The target is a DUF2577 domain-containing protein.

Target sequence: MSELVGVIQQIVQNTIQAMKLSDKATGTVESVAPLRIKVDDSMQSIPESALILTDTVKERIVPVQNGEGTVIIREGLKPGDKVLMMRVQRGYQYIILSKIT

Starting binder sequence: DNVSADGFSSDEIREIVEETADVLTEELKDDPRIGRIPRSTIVRLARLAVRYAGSDELTYLREAQKISGEADVLILAIQVFRIIRQVLRALQ

Folding the sequences together gives this model.
Amino acid sequence: MSELVGVIQQIVQNTIQAMKLSDKATGTVESVAPLRIKVDDSMQSIPESALILTDTVKERIVPVQNGEGTVIIREGLKPGDKVLMMRVQRGYQYIILSKIT
Amino acid sequence: DNVSADGFSSDEIREIVEETADVLTEELKDDPRIGRIPRSTIVRLARLAVRYAGSDELTYLREAQKISGEADVLILAIQVFRIIRQVLRALQ
């Protein structure tokens, strides 16, 4: 019981510390149909199949309250947008965390 | 090489999941973003991490997106996945 907790505590602390210094990167949206993002300071262009988009960078549309139609409350990515990313799979794939304005 | 939950009883898995969630909650409580994520979400992410322990991070993360697409949750999901895999490896 307590030995298990100690093992988990050490692993948790090590993992969090490693990720504080981890694989964040910035990128620039090259296109959106199809989605491609260029990793800044690199010639690497990442296709949509290698990207995980978080909700913060996806278009969000909601219906108009007590009416017809919709309103966009969060715009999706546009060419030229700068994004904060996190590398996964040793840099073959990326999670898109947020826009950087 | 490959990590698996196959050598663990359901009670051992429950203990690993629950203890990981407790430790993470305490370790991250002062983080202004990740510290807001409920313990129940961490438990869900940890159970998923056990199920996908033999898979790569992308496969796990695509499943984790079904729980939540929020960036803070997905950052936590990566941490949970890596932690669970290391715990399973250490205990087998």

All structures and binding outcomes here are computational predictions, and none comes from an assay.

Q: May I ask whether V23Q/I83Y/A90V is bad news for the binder's predicted binding?

A: Yes, very bad news, and the starting design stays as the parent sequence, the best so far. Binder V23 and I83 rest on the target's helix around V12, while A90 only grazes it. The variant has no reliable placement, perhaps because this greasy surface resists added polarity and bulk.

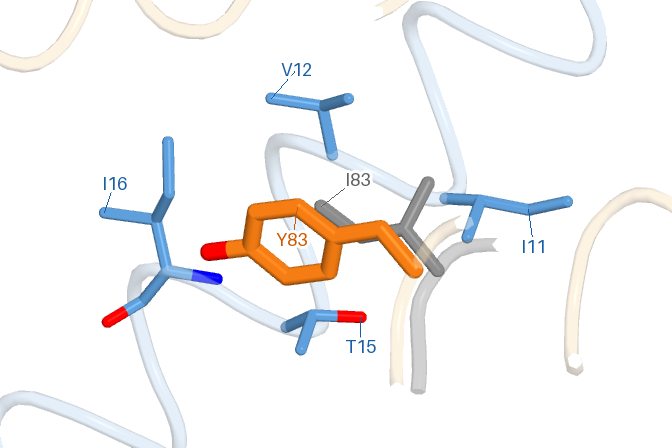
I83Y beside target I11, V12, T15 and I16, with the old side chain gray, the new one orange and target residues blue. These views use one predicted model apiece and draw its polar contacts as dashes; the discussion ignores those that don't recur across predictions.

Q: Good or bad for predicted binding: E57D/I83V/V87T?

A: Very bad. No dependable complex emerges. Binder I83 and V87 both lean on target I11, so shrinking one and making the other polar may undermine that patch. Binder E57 was only marginally involved.

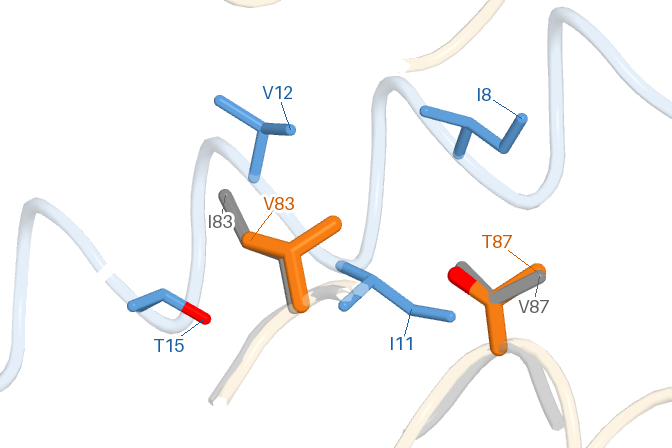
I83V and V87T with target I8, I11, V12 and T15.

Q: Can V23H/R62G/Q86M be regarded as beneficial for modelled engagement of the target?

A: No, it is detrimental. Binder H23 and M86 keep their predecessors' partners, but G62 drops the hydrogen bond to the backbone of target S49, and binder Q65 releases target I52 and L53. Losing these anchors plausibly explains the decline.

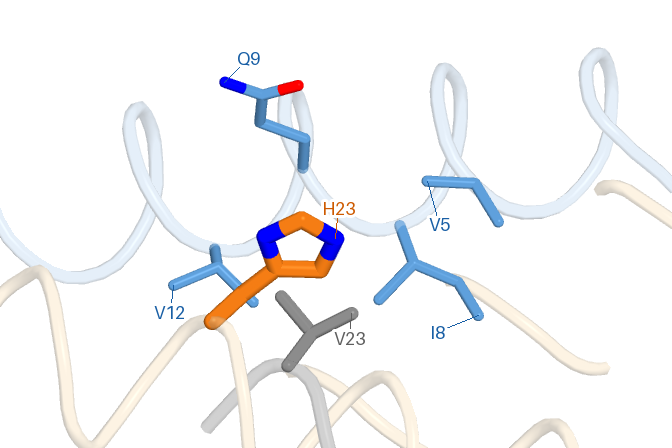
V23H with target V5, I8, Q9 and V12.

Q: After I34L/I78P/R82Q, is the binder predicted to attach better than before?

A: Yes, it attaches better, and this becomes the parent sequence. Binder L34, in a loop, now reaches target M19, which positions 78 and 82 relinquish. P78 retains the target's hydrophobic strand residues M86, V88 and I95, and Q82 retains target T15. The packing may fit better this way, though no single mutation can be credited.

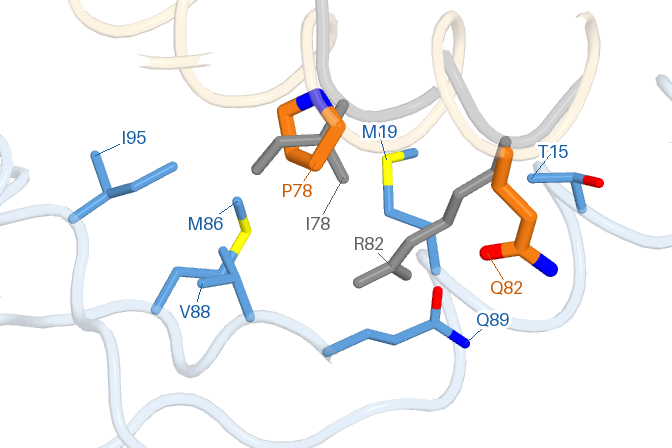
I78P/R82Q with target T15, M19, M86, V88 and I95.

Q: Were the binder to carry E19P/A71E/L76R, how would it fare against the parent sequence?

A: Likely far worse, with no trustworthy pose. Proline may distort the binder's first helix where E19 meets target V5. The other mutations put charges at A71, which touches target T54, and at L76, which skims target I16.

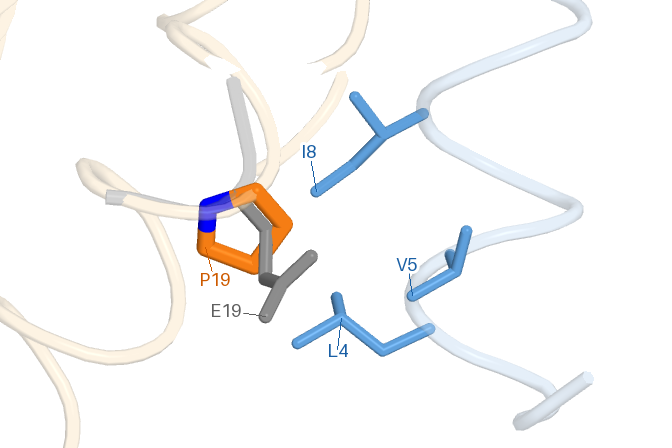
E19P overlaid on the parent's pose, with target L4, V5 and I8.

Q: Is L28A/L61I/E70D expected to be bad news for binding?

A: Yes, very bad news. The binder finds no convincing position. Alanine probably cannot cover target I16 as binder L28 does, and isoleucine's earlier branch may fit target I52 and V88 less well than binder L61. Binder E70 merely brushes target D55.

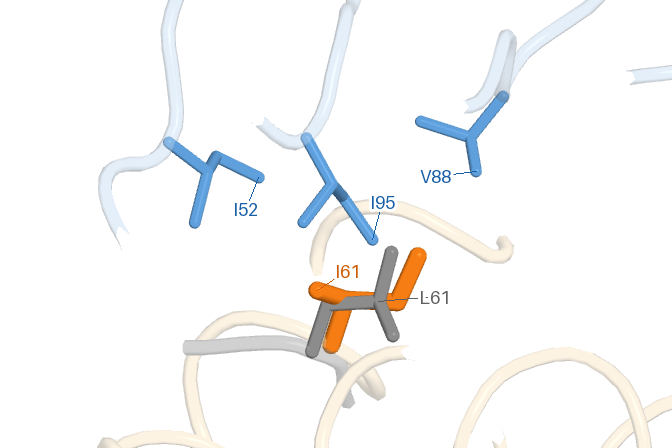
L61I with target I52, V88 and I95.

Q: Good or bad for computed binding: E27N/I75W/P78L?

A: Very bad. Binder N27 loses target Q13, W75 trades target L97 for M19 and K24, and L78 keeps only target V88. The larger side chains may crowd the binder's fourth helix off the target's strands.

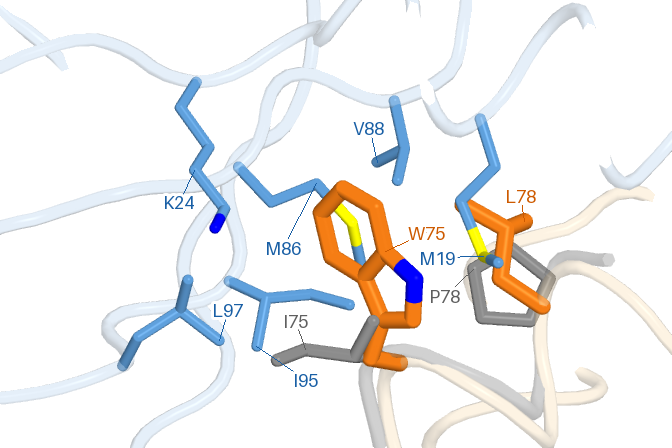
I75W/P78L with target M19, K24, M86, V88, I95 and L97.

Q: Can L28F/L74M/L76I be considered beneficial for predicted engagement?

A: No, it is strongly detrimental. Binder M74 still meets target T54, but F28 and I76 lose touch with target I16. The binder's first helix also sheds packing on target L4, I8 and V12, which its new contacts, including a salt bridge to target K20, apparently cannot offset.

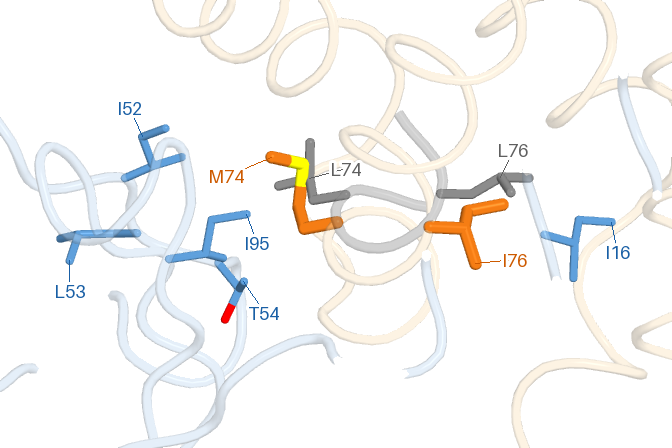
L74M and L76I with target I16, I52, T54 and I95.

Q: After R62M/L74I/Q82H, does the modelled binder attach better?

A: No, it attaches far less well. Binder I74 adds target I95, but H82 leaves target T15. Methionine at binder position 62 cannot reproduce arginine's hydrogen bonds to the backbone of target S49 and L51, a likely cost that echoes R62G.

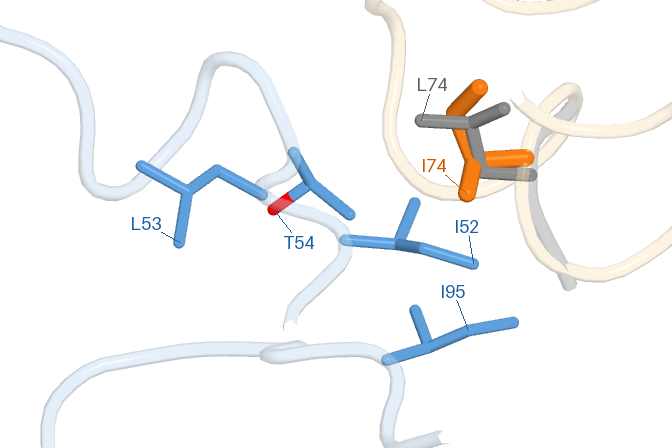
L74I with target I52, L53, T54 and I95.

Q: With E57A/L61K/A71R, how would the binder compare with the parent sequence?

A: Likely far worse. The pose shifts, and the mutated positions lose their respective target partners: Q89, I52 with V88, and T54. Long, charged side chains probably suit neither the hydrophobic site at binder 61 nor the space alanine fills at 71.

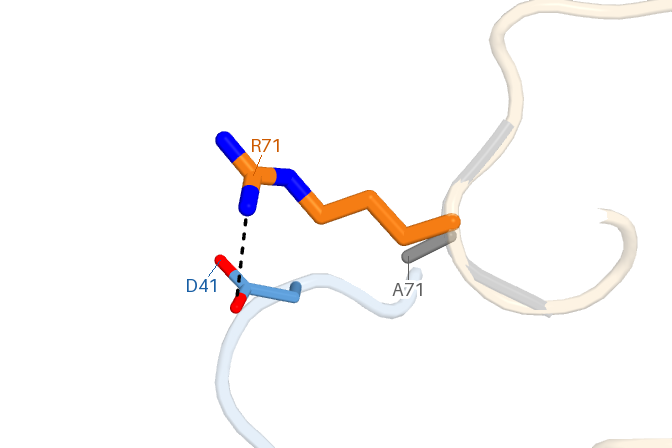
A71R near target D41, with the old binder overlaid on the new pose.

Q: May I ask whether E70L/Q82R/L91F is bad news for predicted binding?

A: Yes, very bad news. Binder L70 remains peripheral, and F91 adds target V7 to L4. However, R82 leaves target T15, and binder V87 loses target I11. The fourth helix may sit less snugly, although arginine at 82 did reach T15 in the starting design.

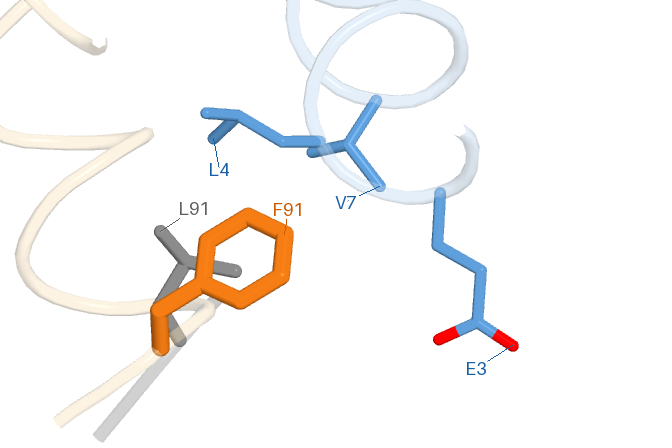
L91F with target E3, L4 and V7.

Q: Good or bad for modelled binding: E19P/A71S/Q86M?

A: Very bad, with no credible pose. Binder A71 and Q86 normally meet target T54 and I11, and M86 preserved that contact earlier. Suspicion falls again on proline, which breaks a helix's backbone hydrogen bonding, though it is never tested alone.

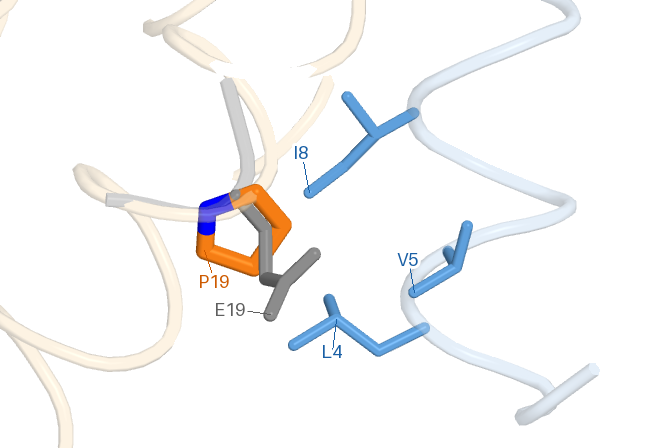
E19P superimposed on the parent's pose, with target L4, V5 and I8.

Q: Can E19K/L74A/Q82M be expected to benefit engagement?

A: No, it is strongly detrimental. Binder K19 still lies against target V5, but A74 and M82 only skim target T54 and T15, and binder R62 slips off target I52. Looser packing is a plausible cause.

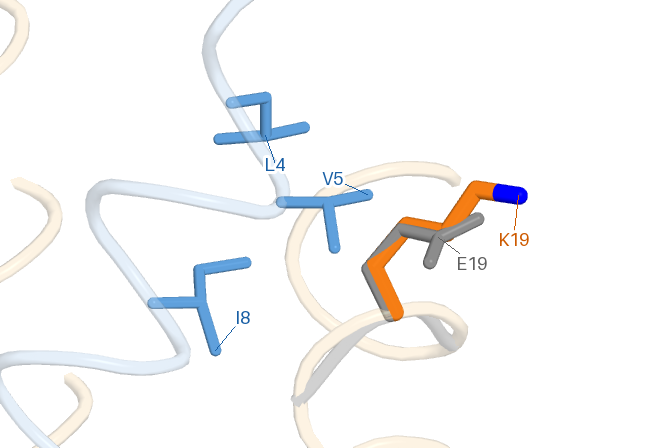
E19K with target L4, V5 and I8.

Q: After D11E/E19L/A53P, is the binder predicted to attach better?

A: Yes, it attaches better, and this is the new parent sequence. Where binder E19 touched only target V5, L19 nestles among target L4, V5 and I8. Leucine suits both a helix and this nonpolar patch, and binder positions 11 and 53 make no lasting target contact. L19 is therefore the likeliest contributor, though this step does not isolate it.

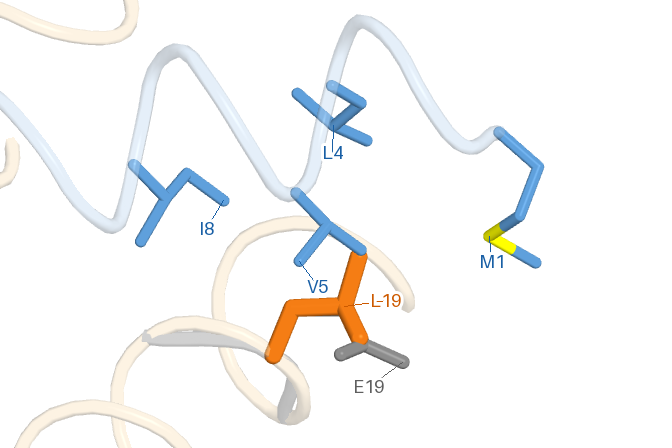
E19L with target M1, L4, V5 and I8.

Q: Carrying V23I/L61M/E70L, how would the binder fare against the parent sequence?

A: Likely far worse. Binder I23 adds target V5, M61 exchanges target V88 for Q93 and I95, and L70 stays marginal. Meanwhile, the first helix loses contacts with target V12 and Q13, and binder D31 loses its salt bridge to target K20. Extra reach may displace neighbours.

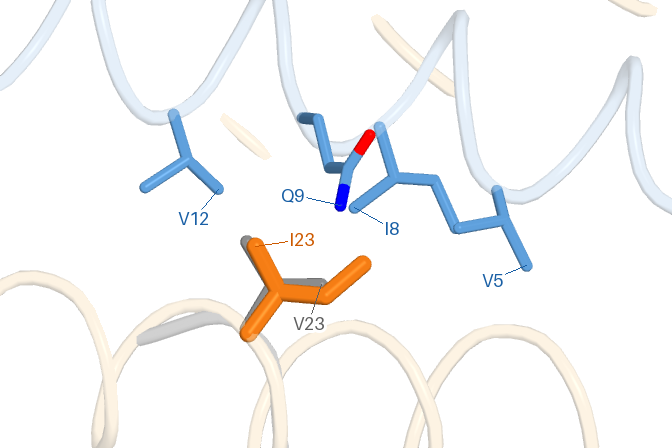
V23I with target V5, I8, Q9 and V12.

Q: Is E15D/D31Q/L74I bad news for computed binding?

A: Yes, very bad news. The shorter binder D15 misses target L4, and neutral Q31 cannot form the salt bridge to target K20. Binder I74 again gains target I95, while P78 loses target M86 and V88. These losses probably add up.

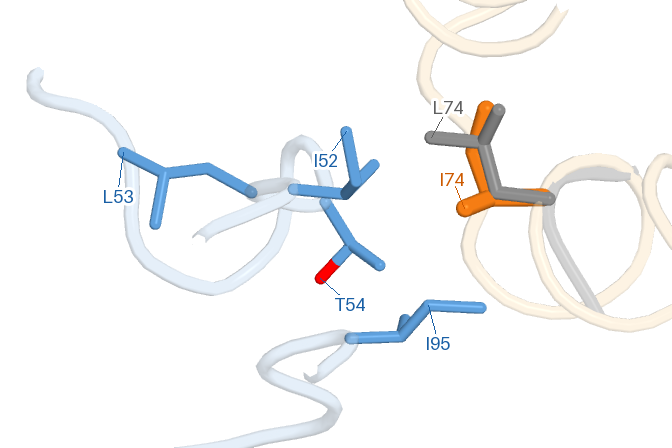
L74I with target I52, L53, T54 and I95.

The best design carries I34L/I78P/R82Q and D11E/E19L/A53P. It is predicted to bind far better than the start, with a confidently modelled interface.

Final sequence: DNVSADGFSSEEIREIVELTADVLTEELKDDPRLGRIPRSTIVRLARLAVRYPGSDELTYLREAQKISGEADVLILAPQVFQIIRQVLRALQ

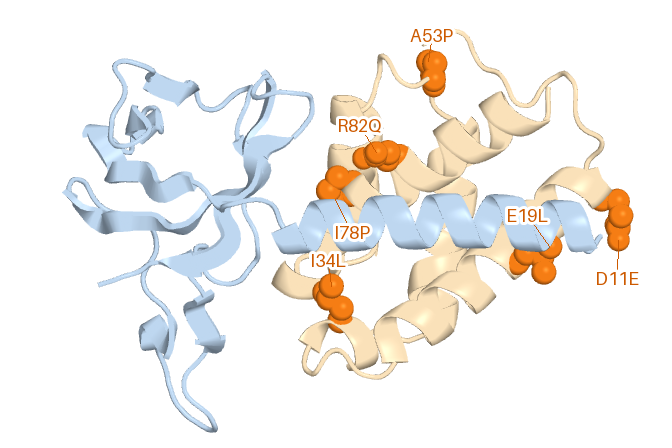
The final complex, with the target pale blue, the binder pale orange and side chains differing from the start as orange spheres.

Along the target's helix, from L4 to M19, the predictions favor closely fitted aliphatic side chains: binder L19, V23, L24, L28, L34, I83, V87 and L91, supported by E15, E27 and Q82. On the target's strands and adjoining loop, they favor binder L61, I75 and P78 against I52, M86, V88, I95 and L97, with small A71 and with L74 beside T54.

They also favor keeping the polar anchors: binder R62, Q65 and G69 hydrogen bonded to the target's backbone, and acidic D31 paired with target K20. They disfavor variants with proline at binder 19, charge at 61 or 71, aromatic bulk at 28, 75 or 83, or any tested replacement for V23 or L74. Because the mutations always come in groups, each of these preferences remains an inference.